# Shaping a minibinder against a Bet v I family protein

The target is a Bet v I/Major latex protein domain-containing protein from the legume family, Fabaceae. The sequence used here may be one domain of it.

The binding site runs across several strands, their adjoining loops and part of a helix. It combines nonpolar side chains with charged residues and exposed backbone groups. The binder, a helical protein of 93 residues, meets it mainly through helices 1 and 2. All structures and effects on binding are computed from a prediction model, not measured.

Target sequence: MGIGEMCVLEEKVELKSSGEKFYNFLKSQNQKIPSNVHSEKLHAVEIHQGDWNTPGSVKLWKYNIEGKEEIFKEKVIIDEVKKQISYVAVGGNALELYKSYKAIVKVEKGMLKLRIEYEKLNEQIPPPKKYQQFIINIVRDIDANLLKG

Starting binder sequence: SLPLSVLFGYLRIALPRLKEAIEFLYKRYKRRKKAAKSEKDKKKALQDFLKSVKKMREIFIDDAFLQYYQLNAKYEKGEGGKEVKAALAAARQ

The two are predicted to dock like this:
Amino acid sequence: MGIGEMCVLEEKVELKSSGEKFYNFLKSQNQKIPSNVHSEKLHAVEIHQGDWNTPGSVKLWKYNIEGKEEIFKEKVIIDEVKKQISYVAVGGNALELYKSYKAIVKVEKGMLKLRIEYEKLNEQIPPPKKYQQFIINIVRDIDANLLKG
Amino acid sequence: SLPLSVLFGYLRIALPRLKEAIEFLYKRYKRRKKAAKSEKDKKKALQDFLKSVKKMREIFIDDAFLQYYQLNAKYEKGEGGKEVKAALAAARQ
């Protein structure tokens, strides 16, 4: 098993809302995600300096996953050319399992591609399927809410 | 072109967060080093830490430059007026 081995989980999620509307929501309205998600598992998002869209800022998510309260500190990287948003772990519970962890969202026509790039701290750590499914559920909740208008 | 004060504003916000991220990684390194049972495991803990620090530097610093470059491209086309105005205002703080 190679040191520094990068692993990937990928999944596609059908979007019923406009892809452009979804992308713009993720880019500029992060603070509304907890109130737009019907999951009792996503509690809060906070920003640690600057405004919600300021480059270099770190966002803190508080959530419950599989009965455990967790924190995810993320640096958000927006690539306007690729219409791609990366959510890079810079602290929190995921980094207790993964040497590195990044969720990458690319919004396309009628679809959202979710890619998780990660490196395990040891061989016994499972792939981050629980985080993958958690994100998929959030995406579906956001999509449904954007359809309501 | 878009004033460099915008880039410096991005870096002013990014650098304290990079420091916090490195501090987190250092604490993880120290725990792994303390728990290590061999010199090989101590070396791996250090190598993982240094690799992670390099990645954190790229995440925060390269992103600041990327965002500046992308906004400057809009600015030079006369586009992104709202975003440009916000960035200039933030840079004055």

Each mutant is made from the best design so far and compared with it. Swaps are always in the binder, and target residues are identified as such.

## Helix 2 and the target's strands

The mutant I59L/Q70L is far less likely to bind than the starting design, by the model. Originally, I59 rests against target K75 and V88, and Q70 lies against target E80. Leucine changes the branching at the first position and removes a polar amide at the second. The model cannot place this mutant reliably, so its contacts offer no explanation, and the starting design stays.

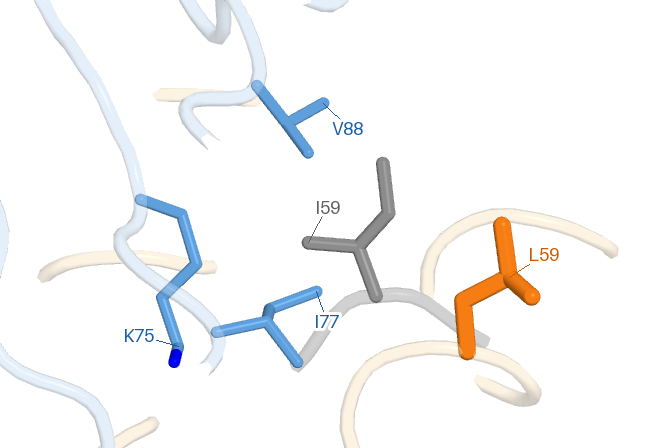
I59L is overlaid on the earlier pose near target K75, I77 and V88, with the old side chain gray, the new one orange and target residues blue. In every panel, a dashed line is a polar contact in that particular model; some don't hold up in repeat predictions, and the text doesn't count them.

Q47K/K51D comes out far ahead in the prediction. K51 had formed a salt bridge with target E119, whereas D51 lies against target K99 and pairs with its charge. Position 47 goes from having no steady contact to holding a positive charge near that same lysine. Binder K44 and S52 also gain hydrogen bonds to the target backbone, at L121 and K99 respectively. A second carboxylate at target K99, alongside binder D48, is a plausible benefit, although neither swap is tested alone. Both are carried forward.

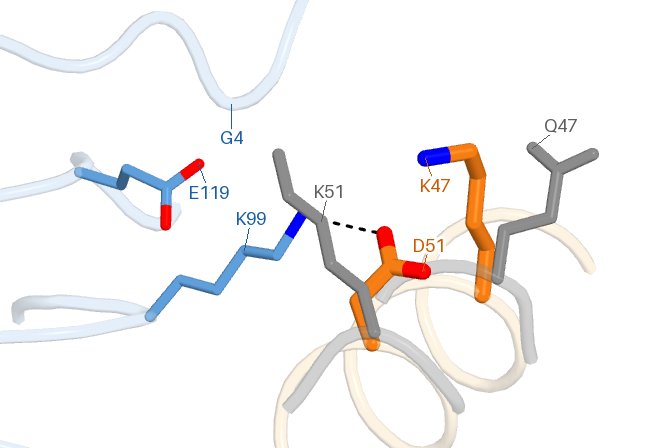
K51D and Q47K are shown with target G4, K99 and E119.

## The nonpolar patch and its borders

The calculation strongly disfavors R28P/F60L. In the best design so far, R28 hydrogen-bonds to the backbone of target L95 and Y98 and leans on target L121, while F60 covers target V58, K75 and V90. No dependable pose emerges for the mutant. Proline cannot supply arginine's hydrogen bonds and may distort helix 1, while leucine offers less surface than phenylalanine.

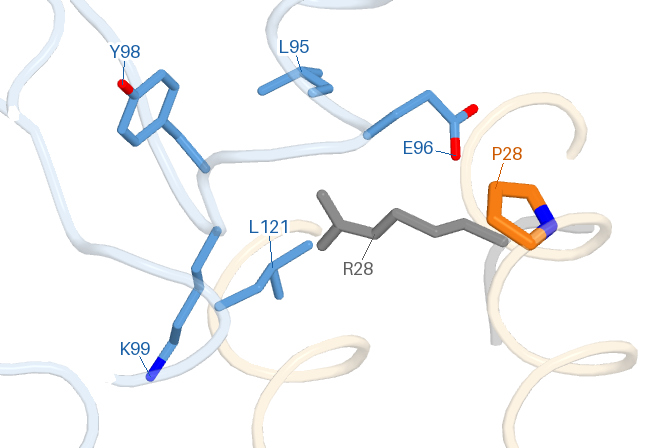
R28P is overlaid on the earlier pose beside target L95, Y98 and L121.

F24L/R28F is predicted to destabilize the complex greatly. The ring of F24 sits against target G91 and L95, but L24 only grazes target K73, V90 and G91. F28 still reaches target L121 without making arginine's backbone hydrogen bonds, and the salt bridge from binder R31 to target E96 disappears. Nonpolar bulk alone seems a poor substitute for this combination of a flat ring and a hydrogen-bond donor.

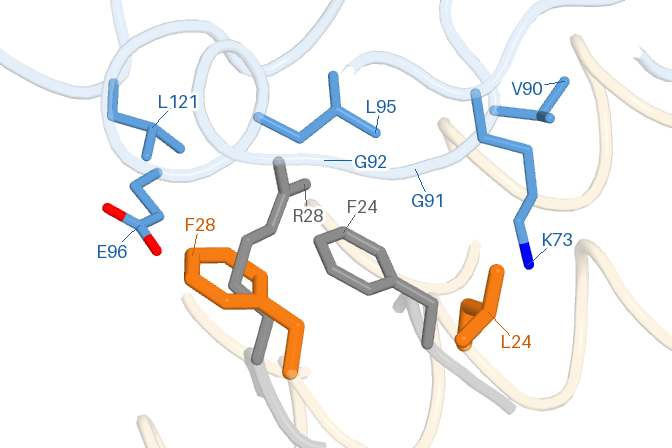
R28F and F24L appear with target V90, G91, L95 and L121.

By the model, R17Q/F60R is much less likely to bind. Before the swaps, R17 hydrogen-bonds to target Q49 and the backbone of target H48, and both it and F60 touch target V58. The mutant's placement is too uncertain to assign contacts. Arginine at 60 would bring a positive charge among valines and beside target K75, which seems unfavorable, but this pair cannot separate the two swaps.

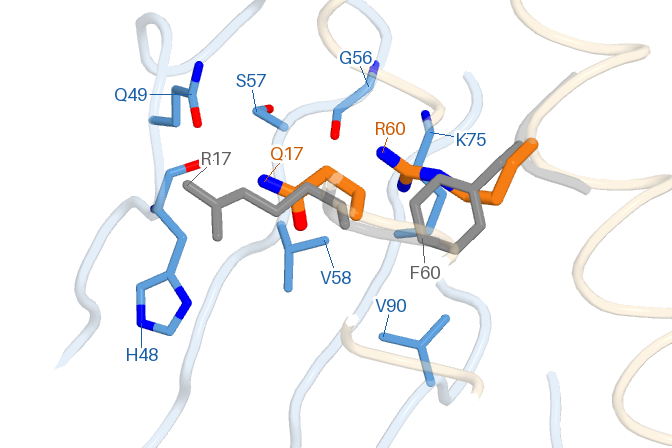
F60R and R17Q are overlaid on the earlier pose near target H48, Q49, V58, K75 and V90.

## Around target K99, K75 and L95

D48N/K74N is expected to hurt binding. N48 stays against target K99 and also touches target L121, but lacks the salt bridge that D48 made to the lysine. N74 makes no steady contact, where K74 paired with target E80. Binder R32 gains a salt bridge to target E96, apparently too little compensation for the changes along helix 2.

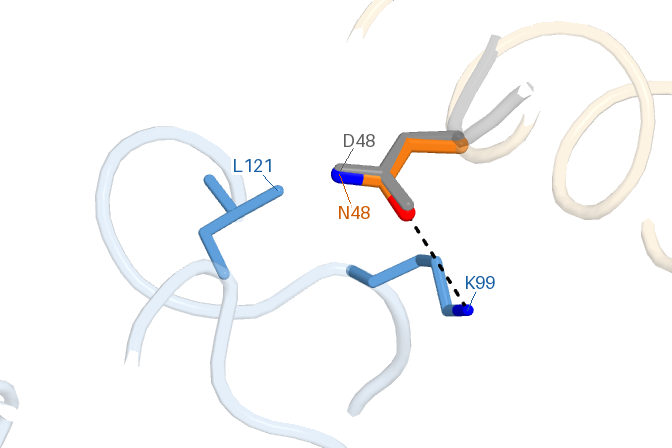
D48N is shown beside target K99 and L121.

R28Q/D63E falls far behind in the prediction. Q28 retains the hydrogen bond to the backbone of target L95 but gives up target Y98 and L121, and binder R31 loses its pairing with target E96. E63 preserves aspartate's contact with target I77 and its salt bridge to target K75. The contacts therefore point toward position 28, though a cost from the longer acid cannot be excluded.

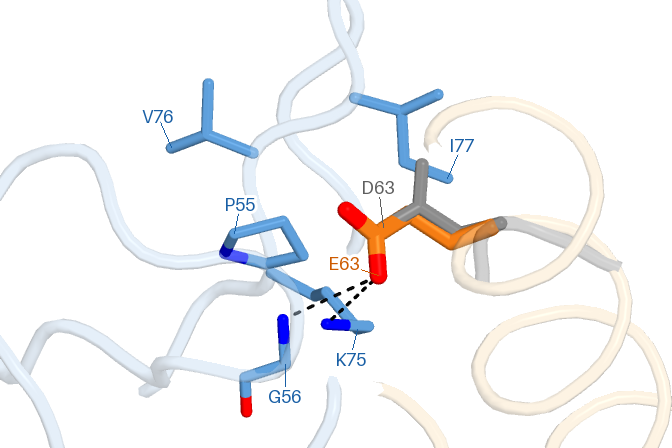
D63E appears with target P55, K75 and I77.

F24M/Q67L is heavily disfavored by the calculation. M24 touches target G91 and L95, as phenylalanine did. L67 remains against target P55 but cannot make glutamine's hydrogen bond to the backbone of target I78, and binder D51 no longer fits closely against target K99. The cost may come from the missing hydrogen bond, from exchanging a rigid ring for a flexible chain, or from both.

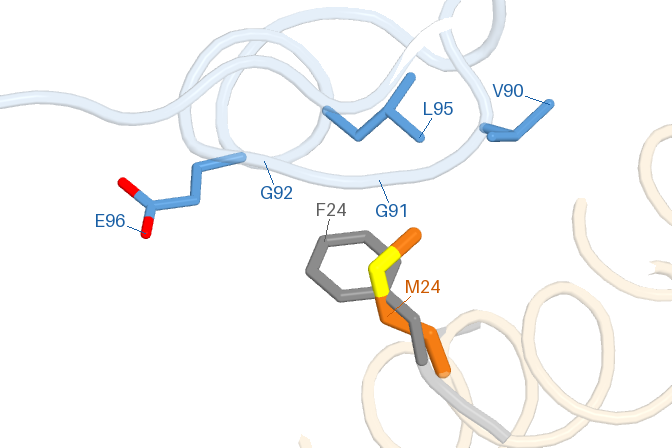
F24M is shown among target V90, G91, L95 and E96.

F24Y/D63P is predicted to destabilize the complex. Y24 keeps contact with target L95 and trades close contact with target G91 for hydrogen bonds to target E96 and the G92 backbone. P63 loses target K75 and I77 and merely brushes target P55. Proline may also disturb helix 2, consistent with the contacts lost by binder I59, Q67 and K74.

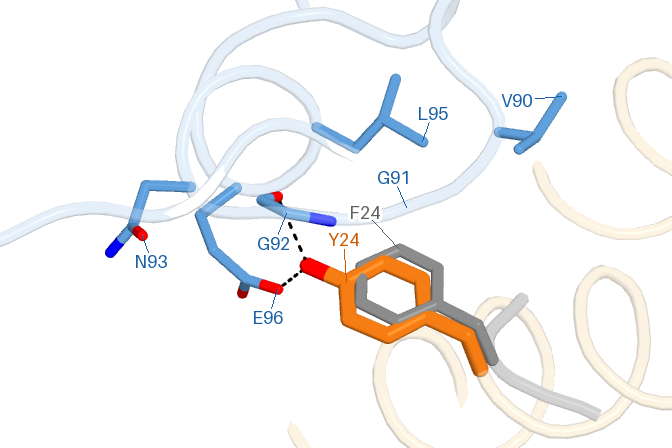
F24Y appears with target G91, G92, L95 and E96.

D63Q/L66I leaves the prediction about the same, so neither swap is kept. Q63 still lies against target I77 but forms no salt bridge with target K75. I66 loses leucine's faint contact with target I77 and I78. The charge at 63 thus appears dispensable, at least in this pairing.

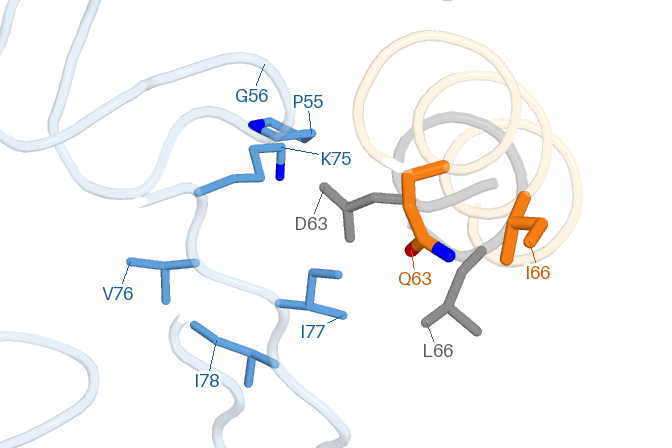
D63Q and L66I are shown near target K75, I77 and I78.

## The H48 and Q49 edge of the target and the flanking contacts

R17Q/K55E is strongly favored by the calculation. Q17 gives up arginine's contacts with target H48, stays against target Q49 and V58, and hydrogen-bonds to target K75 and the G56 backbone. Its own backbone bonds to target Q49. Nearby, binder E20 now engages target H48 and Q49 and forms a salt bridge with target K73.

E55, meanwhile, replaces a salt bridge to target E119 with a like-charge approach, which does not explain a gain. The rearranged polar network around 17 and 20 is the more apparent benefit, though the swaps are not separated. The result also casts suspicion on F60R in the earlier R17Q mutant. Both R17Q and K55E are carried forward.

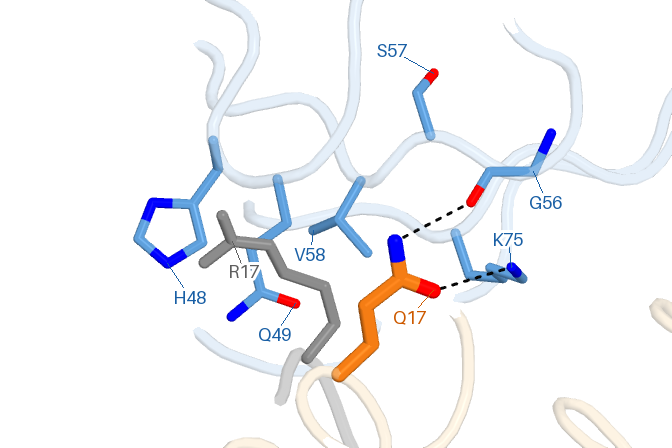
R17Q is shown with target H48, Q49, G56, V58 and K75.

Q17E/N72Q comes out about level with this new best design in the prediction and is not kept. E17 retains target V58 and exchanges glutamine's hydrogen bonds for one to target H48 and a salt bridge to target K73. Binder E20 loses some contacts, and binder K74 loses its bridge to target E80, so gains and losses may cancel. Neither residue at 72 contacts the target steadily.

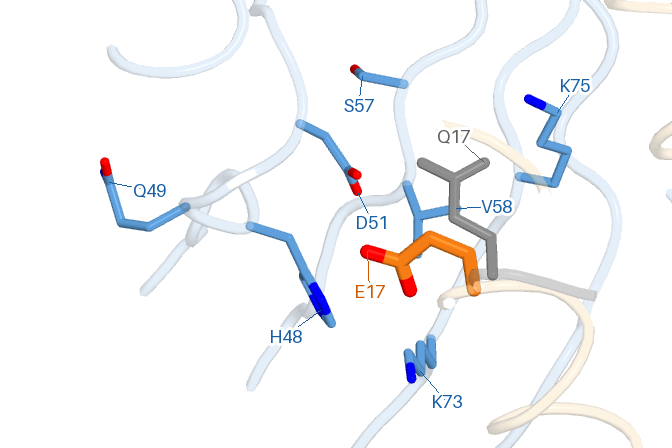
Q17E appears among target H48, Q49, V58 and K73.

The model rates F24Y/L66E less likely to bind. Y24 preserves the ring's contacts with target G91 and L95 and adds hydrogen bonds to target E96 and the G92 backbone. E66 loses leucine's light touch on target I77, I78 and D79, while binder Q70 lets go of target E80. Both tyrosine mutants fall behind despite extra hydrogen bonds, perhaps because the hydroxyl must shed water, but each has a second swap that could be responsible.

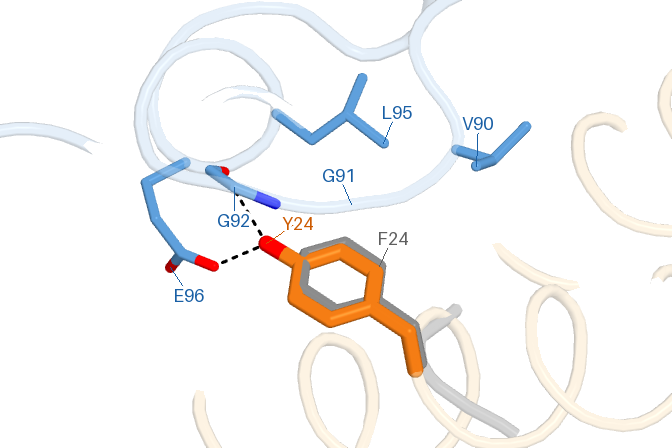
F24Y is shown beside target G91, G92, L95 and E96.

D63V/K74H comes out behind in the prediction. V63 only skims target I77, where aspartate fitted against it and paired with target K75. H74 loses the salt bridge to target E80. Since each bridge has vanished before without a clear penalty, the cause may be their joint loss, or valine's looser fit and weak preference for helices.

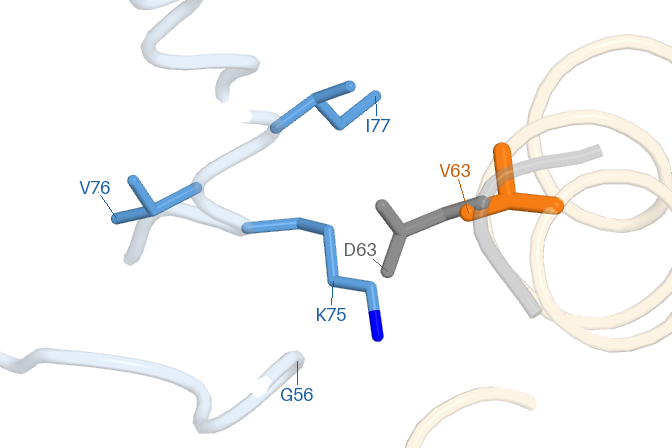
D63V appears with target G56, K75, V76 and I77.

Q17M/K44Y is expected to make little difference and is not carried forward. M17 keeps contact with target Q49 and V58 without glutamine's hydrogen bonds. Y44 rests on target M1, whereas K44 had only a glancing contact with target L121. Unless the swaps offset each other, filling the space at 17 may matter more than any particular hydrogen bond.

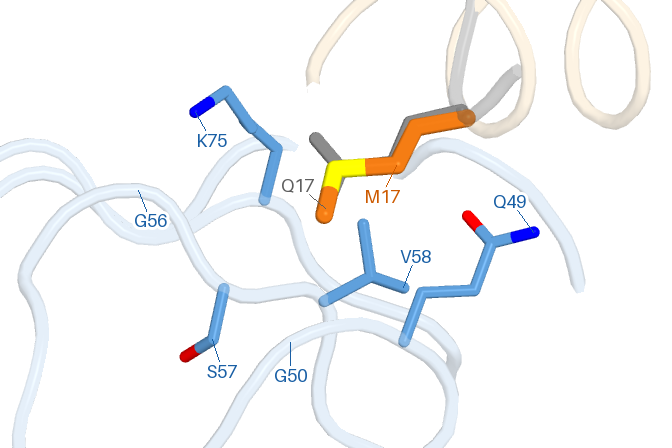
Q17M is shown near target Q49, G56, V58 and K75.

The calculation disfavors E20N/Q70Y. E20 hydrogen-bonds to target H48 and Q49 and pairs with target K73, while the shorter, neutral N20 scarcely reaches the latter two. Y70 loses glutamine's hydrogen bonds to the backbone of target I78 and E80, retaining only slight contact with E80. Either loss of polar contacts could account for the result.

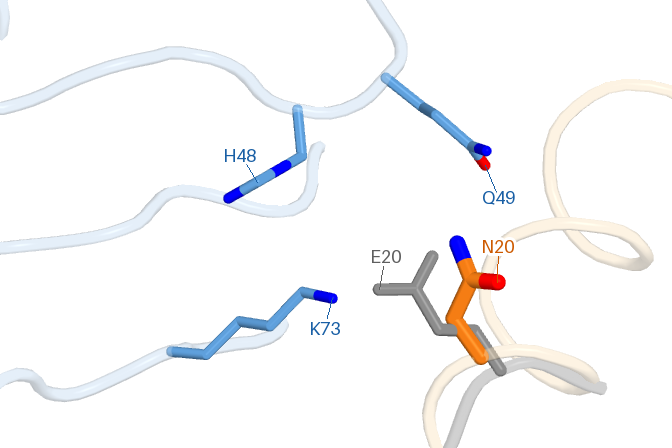
E20N appears with target H48, Q49 and K73.

## The whole interface

The best design overall carries R17Q/Q47K/K51D/K55E. It is far more likely to bind than the start, by the model, and its interface is predicted with confidence.

Final binder sequence: SLPLSVLFGYLRIALPQLKEAIEFLYKRYKRRKKAAKSEKDKKKALKDFLDSVKEMREIFIDDAFLQYYQLNAKYEKGEGGKEVKAALAAARQ

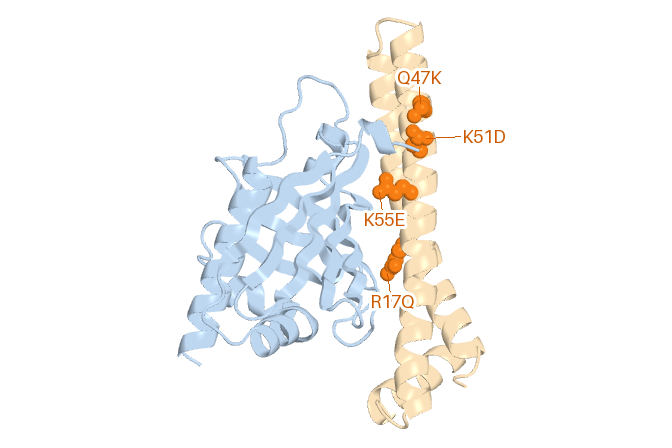
The final complex has the target in pale blue, the binder in pale orange and the side chains that differ from the start as orange spheres.

Because all swaps come in pairs, the preferences at single positions are inferences. On helix 1, the predictions favor phenylalanine at 24 against target G91 and L95, and arginine at 28 to reach the backbone of target L95, Y98 and K99. They favor glutamate at 20 for target H48, Q49 and K73. Position 17 accepts glutamine, glutamate or methionine, all unbranched near the backbone and able to touch target V58.

On helix 2, the predictions favor acids at 48 and 51 around target K99, while lysines paired with target E119 appear unnecessary. The best design keeps nonpolar M56, I59 and F60 over target V88 and V90. Aspartate or glutamine suits 63 beside target I77, and glutamines at 67 and 70 suit target P55 and the nearby backbone of I78 and E80.

The predictions argue against proline in either contact helix, positive charge at 60, valine at 63, and replacing F24 or R28. They also discourage exchanging side chains at 67 and 70 for bulky hydrophobic ones. What they favor overall is a closely fitted nonpolar center, bordered by polar groups that meet the target's lysines and exposed backbone.